# Designing a minibinder for a Loktanella DUF2383 protein

A tryptophan on one of its helices is the landmark of the binding site on this target, a DUF2383 domain-containing protein from Loktanella. The binder has 64 residues in three helices. All structures and effects described here are model predictions, untested by experiment.

Target sequence: MPTDTRHVLHTIHTATNDILSGYDTMVERAEPEILPTVRDLQRMHREHAAAQANWLSRFAESGEDDESFQGSVNQAVVTIRDWITGLDENALSAVRDGEQKLLDVYDSTMTDWTVDGDADISDGLTRQFAEIEDKVAALPER

Starting binder: EEERRRRLAELIRRALERARRLREEAGASASVVALELFFYIYFLPYTDDPEAYFDEFLRRIENV

The two are predicted to dock like this:
Amino acid sequence: MPTDTRHVLHTIHTATNDILSGYDTMVERAEPEILPTVRDLQRMHREHAAAQANWLSRFAESGEDDESFQGSVNQAVVTIRDWITGLDENALSAVRDGEQKLLDVYDSTMTDWTVDGDADISDGLTRQFAEIEDKVAALPER
Amino acid sequence: EEERRRRLAELIRRALERARRLREEAGASASVVALELFFYIYFLPYTDDPEAYFDEFLRRIENV
Repeated sequence: MPTDTRHVLHTIHTATNDILSGYDTMVERAEPEILPTVRDLQRMHREHAAAQANWLSRFAESGEDDESFQGSVNQAVVTIRDWITGLDENALSAVRDGEQKLLDVYDSTMTDWTVDGDADISDGLTRQFAEIEDKVAALPER
Repeated sequence: EEERRRRLAELIRRALERARRLREEAGASASVVALELFFYIYFLPYTDDPEAYFDEFLRRIENV
């Protein structure tokens, strides 16, 4: 069965919110030299998440919101947050890696998508993808 | 499906253990290792090849 618009949006929105939780921690821990970069990325993802939520409001809720794996993830995340005590320029390559993984989610999810009657959402997600690509290009490789 | 979830949980456990040991040894890089693990855990469910992704994660944290 082809992937529908609600599923595409839900997958990308979930991944966007996941990366945002990382940015909330990064903004709190970023040293002055990278703080503007991290804030800019956080702002972008917040804007992307808001647009995705607005598009999702056009669709009914679905049972695909199961969270059976999330308990293990949440417990690990609490542990990891205590390890982050300061982030300098060396952290930017990890930020790049995370953004690249988000781009992979957009790309893989949208490849199987049958865009029928949802051209505005398709155009919007394509613009979000391009904005992320531009940010990744400006981040250092390791 | 339940087997996949069990496999992913085991990979998270292994990733945590390796990162914890490297954090103890890493000194100035410890926060970077933690951030790499953070993204690894969040994006692990999206991969078609969890074993390859685990190997990639290990290479990243060993080179911080």

The binder's first helix lies against target Phe69 and Trp83, its second crosses a largely nonpolar surface, and its third meets target Asp97 and Lys101. Each variant is made from, and compared with, the best design so far, called the parent sequence.

## L8N+I12V

Leu8 and Ile12, in the first helix, both rest on target Phe69. What happens when one turns polar and the other shrinks?

The variant ranks about the same, and the parent stays. Asn8 only grazes Phe69 and Val12 has no lasting contact, suggesting that this packing is dispensable here.

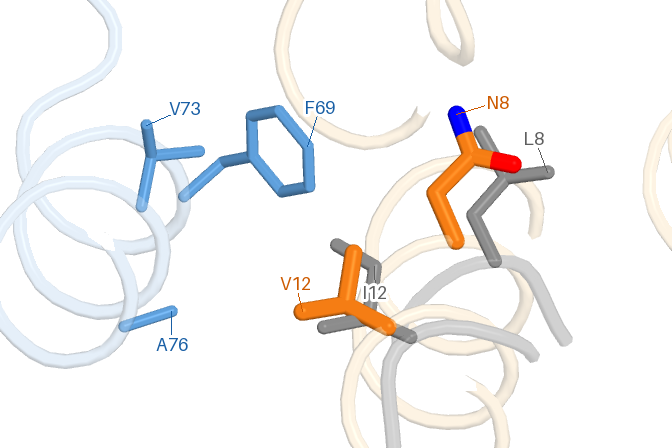
L8N+I12V near target Phe69, Val73 and Ala76, with old side chains in gray, new ones in orange and target residues in blue. Here and below, any dashes link polar atoms that lie close in one sampled model; some don't hold up in repeat predictions, and the text doesn't count them.

## P45A

Pro45, in the second helix, also touches target Phe69. How does alanine compare?

Predicted affinity is essentially unchanged, so proline stays. Ala45 keeps the contact, and binder Tyr46 gains a hydrogen bond to target Asp18, while binder Ser31 leaves target Ile84. The proline ring seems unnecessary.

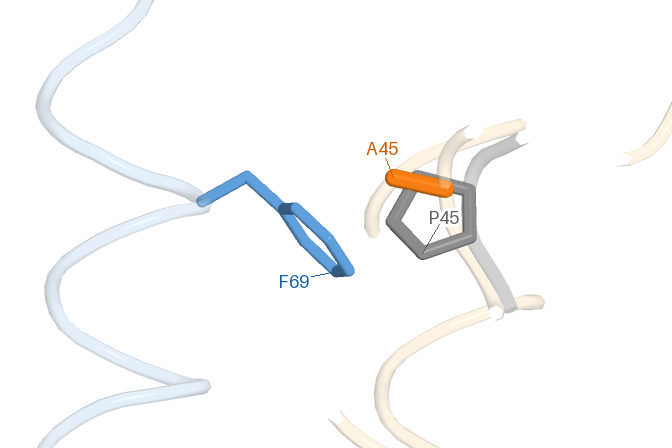
P45A beside target Phe69.

## A9S+L16A+A19L

In the first helix, Ala9 brushes target Phe69, Leu16 brushes target Ile80 and Trp83, and Ala19 sits against Trp83. What does redistributing their bulk do?

The variant ranks far worse and is dropped. Ser9 remains marginal, Ala16 loses contact and Leu19 hardly reaches Trp83. Binder Arg20 and Leu37 also lose that tryptophan. Disrupted packing around its ring is a plausible cause, though no single mutation can be blamed.

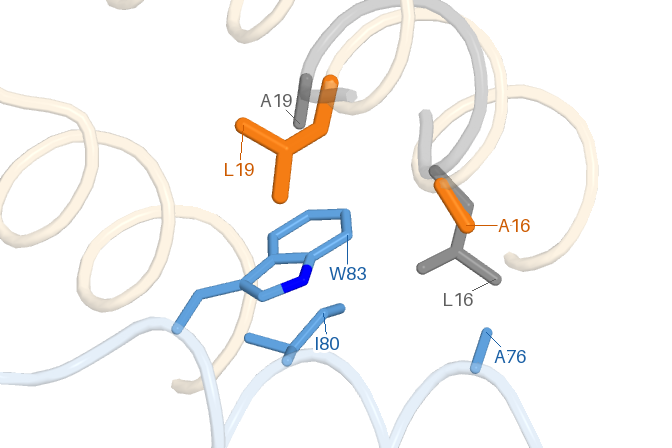
L16A+A19L near target Ala76, Ile80 and Trp83.

## I41V+R60K

Ile41, in the second helix, contacts target Val73. Arg60, in the third, forms a salt bridge with target Asp97 but lies near the like-charged target Lys101. Do two conservative mutations matter?

Predicted affinity increases, and this variant becomes the parent sequence. Val41 packs against target Ala76, while Lys60 keeps the salt bridge without crowding Lys101. Either a better fit or reduced repulsion could be responsible.

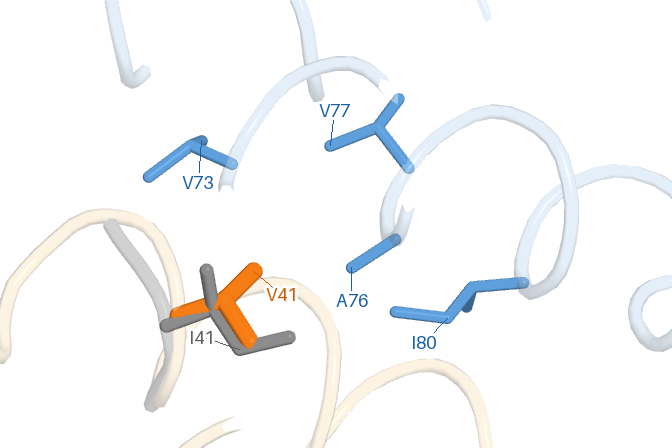
I41V among target Val73, Ala76, Val77 and Ile80.

## A9V

Ala9 just skims target Phe69 and Ser72. What does a larger nonpolar side chain change?

The ranking holds steady, and the mutation is not kept. Val9 packs against Phe69, but binder Arg5 loses target Asp66, so the changes may offset each other.

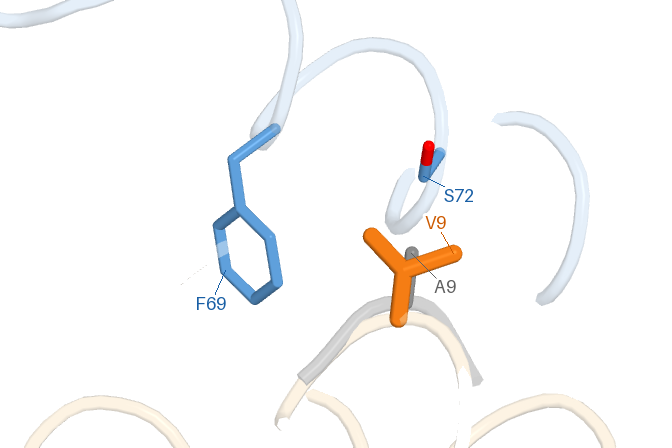
A9V beside target Phe69 and Ser72.

## V32E+L37Y

In the second helix, Val32 touches target Asn90, and Leu37 touches target Ile80 and Trp83. How do an acid and an aromatic ring fare here?

By the model, this variant is less likely to bind, and it is set aside. Glu32 still meets Asn90, while Tyr37 contacts target Ala76 and Ile80 but misses Trp83. Binder Lys60 also stops packing on target Asp97. The two mutations' effects cannot be separated.

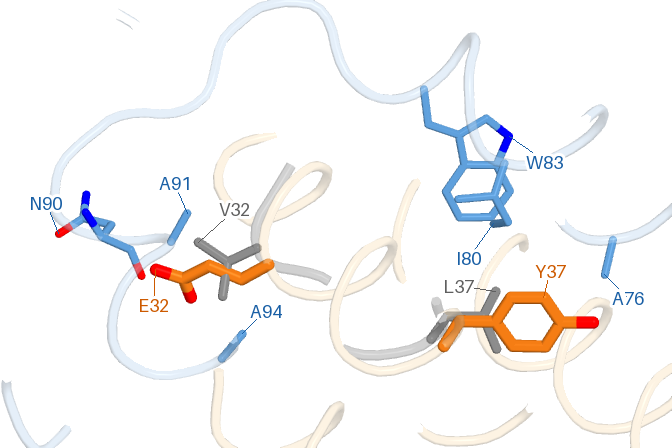
V32E+L37Y with target Ala76, Ile80, Trp83, Asn90, Ala91 and Ala94.

## Y42L

Tyr42, in the second helix, spans target Asp18, Ser21, Val73 and Val77. What follows from replacing it with leucine?

The variant ranks level with the parent, which is retained. Leu42 touches only Asp18, so the ring's wider reach apparently adds little overall.

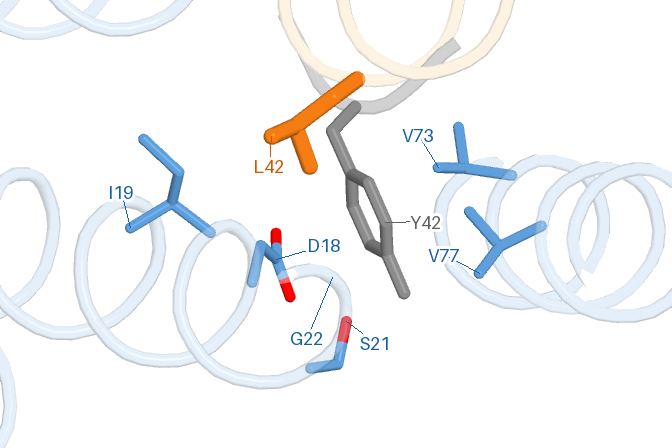
Y42L among target Asp18, Ile19, Ser21, Gly22, Val73 and Val77.

## I12W

Ile12 leans on target Phe69. What is the effect of putting tryptophan there?

Predicted affinity decreases sharply, and the mutation is rejected. The model cannot place the binder with confidence, so no new contacts can be described. The double ring may be too large for this space.

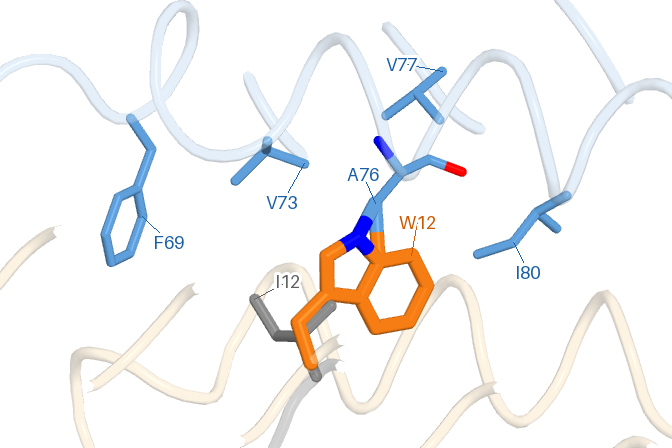
I12W near target Phe69, Val73, Ala76, Val77 and Ile80.

## R20A+N63R

Arg20, in the first helix, lies against target Trp83. Near the binder's end, the backbone of Asn63 hydrogen-bonds to target Arg142. What happens when both are replaced?

The ranking barely moves, and the parent stands. Ala20 still touches Trp83, while Arg63 makes no stable contact. Neither the long side chain at 20 nor that hydrogen bond appears essential.

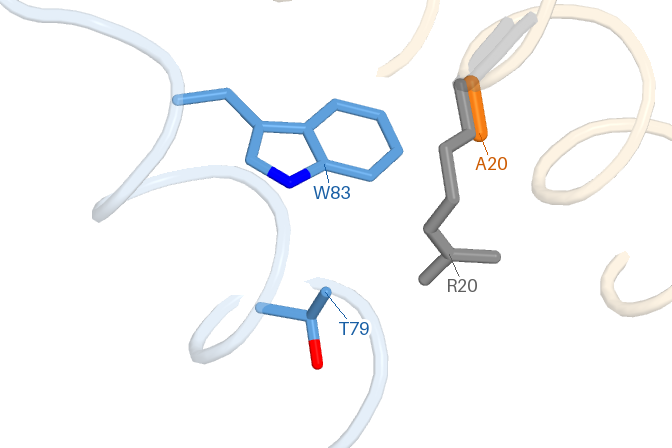
R20A beside target Thr79 and Trp83.

## A9L

Ala9 is still only loosely in touch with target Phe69 and Ser72. Does leucine behave differently from valine?

Predicted affinity again stays about the same, so alanine remains. Leu9 reaches Phe69, but extra nonpolar contact from this position seems to be worth little.

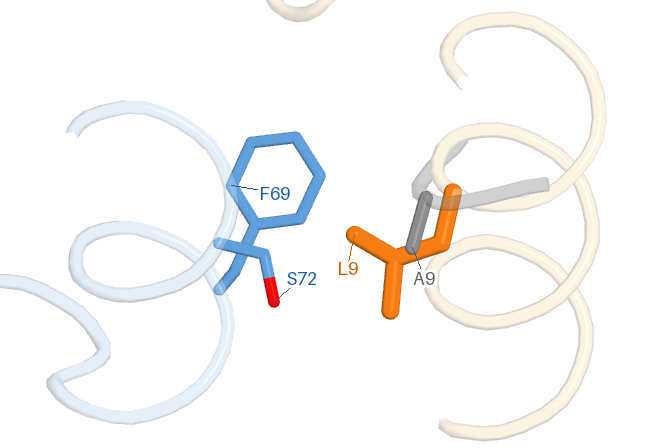
A9L beside target Phe69 and Ser72.

## L8I

Leu8 packs against target Phe69. How does its isomer compare?

The variant ranks worse and is discarded. Ile8 keeps the contact, but binder Ile12 loses its own. That loss is tolerated in L8N+I12V, so the contacts do not explain the result. Isoleucine's branching next to the backbone may suit this stretch of helix poorly.

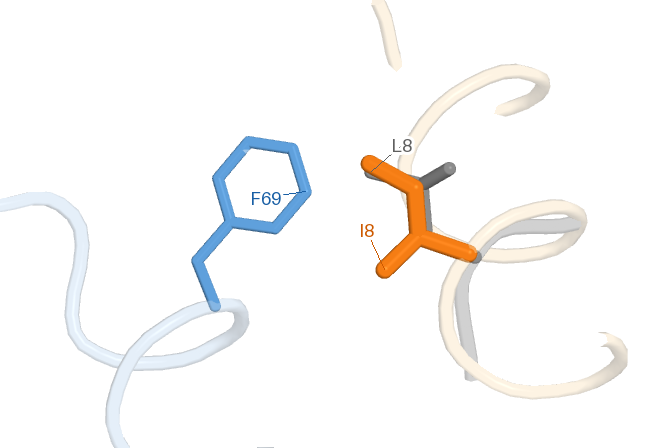
L8I beside target Phe69.

## A9E+I12F+Y42V

Ala9 skims target Phe69 and Ser72, Ile12 rests on Phe69, and Tyr42 covers target Asp18, Ser21, Val73 and Val77. What results from changing all three?

By the model, the variant is more likely to bind, and it becomes the parent sequence. Glu9 packs on Phe69, Phe12 meets target Ser72 and Gln75, and Val42 keeps Asp18. Binder Ala19, Ser31 and Ala34 gain contacts with target Trp83, Ile84 and Ile80, respectively, while binder Leu37 leaves Ile80. Redistributed bulk may seat the helices better, but the credit belongs to the combination.

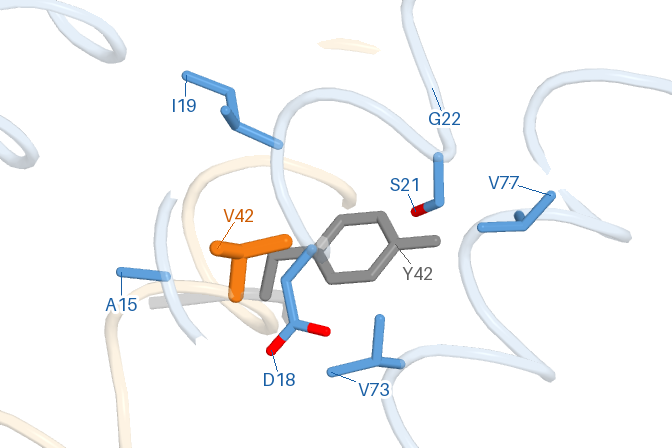
Y42V among target Ala15, Asp18, Ile19, Ser21, Gly22, Val73 and Val77.

## L37Y

In the new parent, Leu37 only grazes target Thr79. What does tyrosine do on its own?

It ranks better and is carried forward. Tyr37 lies against target Ala76, Thr79 and Trp83, and binder Arg5 and Phe12 gain contact with target Phe69. The ring probably fills space that leucine now leaves open. The earlier decline with V32E+L37Y could reflect either Glu32 or the different parent.

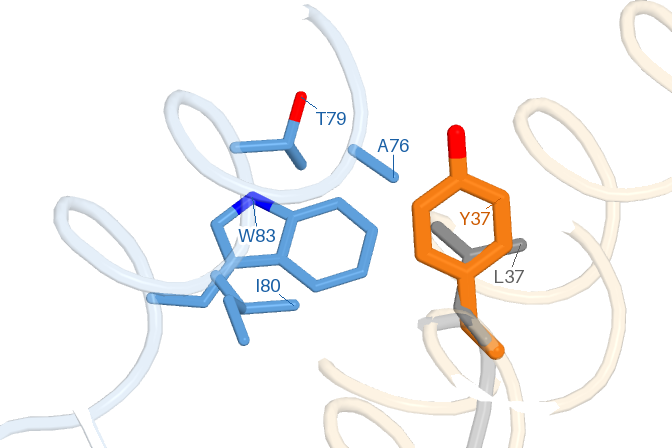
L37Y among target Ala76, Thr79, Ile80 and Trp83.

## Y46W

Tyr46, in the second helix, touches target Thr11, Ala15 and Val105 and hydrogen-bonds to the Ala15 backbone. How does a larger ring compare?

Predicted affinity shows no clear change, so tyrosine stays. Trp46 adds target Thr14 but lacks the hydrogen bond, and binder Glu36 and Lys60 lose their links to target Arg142. Extra surface may balance the lost polar contacts.

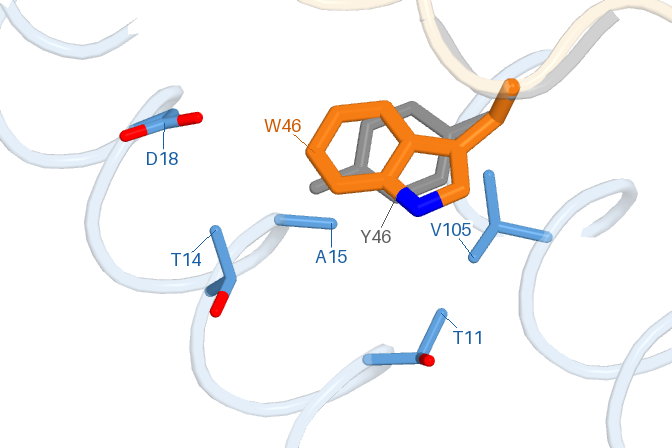
Y46W among target Thr11, Thr14, Ala15, Asp18 and Val105.

## V32E+E51D+Y53E

Val32 touches target Asn90. In the third helix, Glu51 has no regular target contact and Tyr53 packs against target Lys101. What comes of these three acidic replacements?

The variant ranks worse and is not adopted. Glu32 keeps Asn90, Asp51 stays out of contact, and Glu53 forms a salt bridge with Lys101. However, binder Glu56 loses its own bridge to that lysine and binder Tyr37 leaves target Trp83, so the new pairing may not repay the losses.

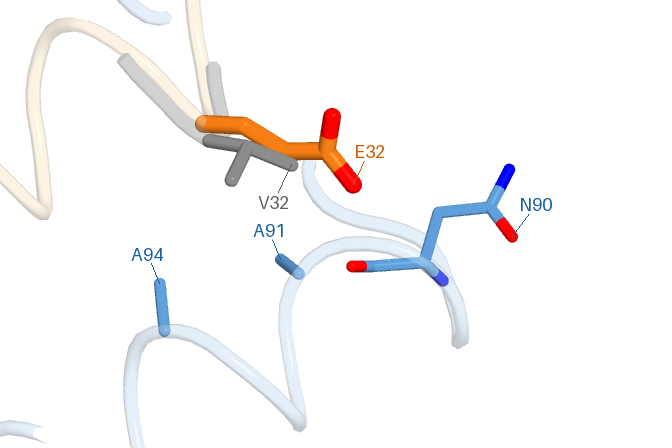
V32E near target Asn90, Ala91 and Ala94.

## Y53E

The parent's Tyr53 lies along target Lys101. What does glutamate do without the other two mutations?

Predicted affinity decreases, and the parent is kept. The salt bridge forms again, but binder Lys60 sits near the like charge of Lys101. Binder Tyr37 loses target Trp83, Phe39 loses target Met26, and Tyr46 loses its hydrogen bond. This mutation alone is enough to lower the rank, perhaps because the ring helps position the helices in a way an exposed salt bridge cannot.

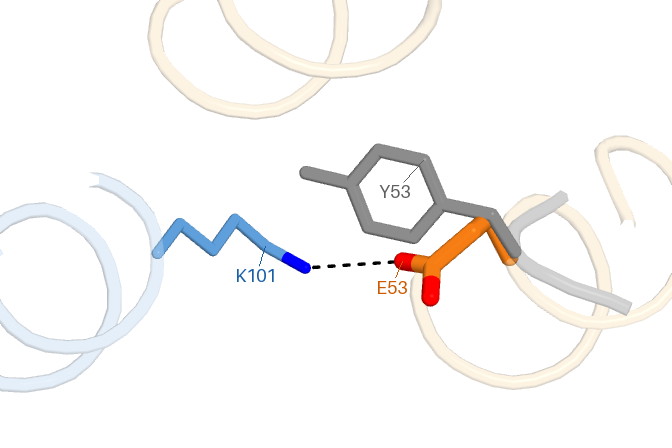
Y53E beside target Lys101.

## The resulting design

The best design carries A9E+I12F+L37Y+I41V+Y42V+R60K. It ranks far better than the start, and its predicted interface is confident.

Final binder: EEERRRRLEELFRRALERARRLREEAGASASVVALEYFFYVVFLPYTDDPEAYFDEFLRKIENV

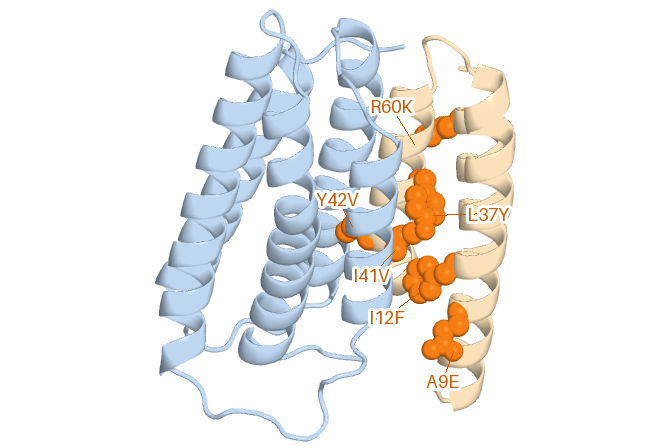
The final complex, with the target in pale blue, the binder in pale orange and side chains that differ from the start as orange spheres.

## What this target wants

The predictions favor a nonpolar second helix at the center of the interface. Binder Leu35, Phe38, Phe39 and Phe43 cover a target surface that includes Ile19, Met26, Ile80, Ala94 and Leu102, although no variant tests these four positions. Valines at 41 and 42 fit beside target Val73, each introduced together with other mutations. Either tyrosine or tryptophan serves at 46.

Target Trp83 is best surrounded by binder Leu16, Ala19, Arg23, Ala34 and, in the final background, Tyr37. Near target Phe69, the favored design has leucine at 8 and phenylalanine at 12, while positions 9 and 45 are tolerant. At the charged edge, it sets Tyr53 and Glu56 against target Lys101, and Lys60 against target Asp97.

The predictions disfavor tryptophan at 12, isoleucine at 8, glutamate at 53 and the combination A9S+L16A+A19L. Glutamate at 32 remains suspect, since it appears only in worse-ranking variants but is never tested alone.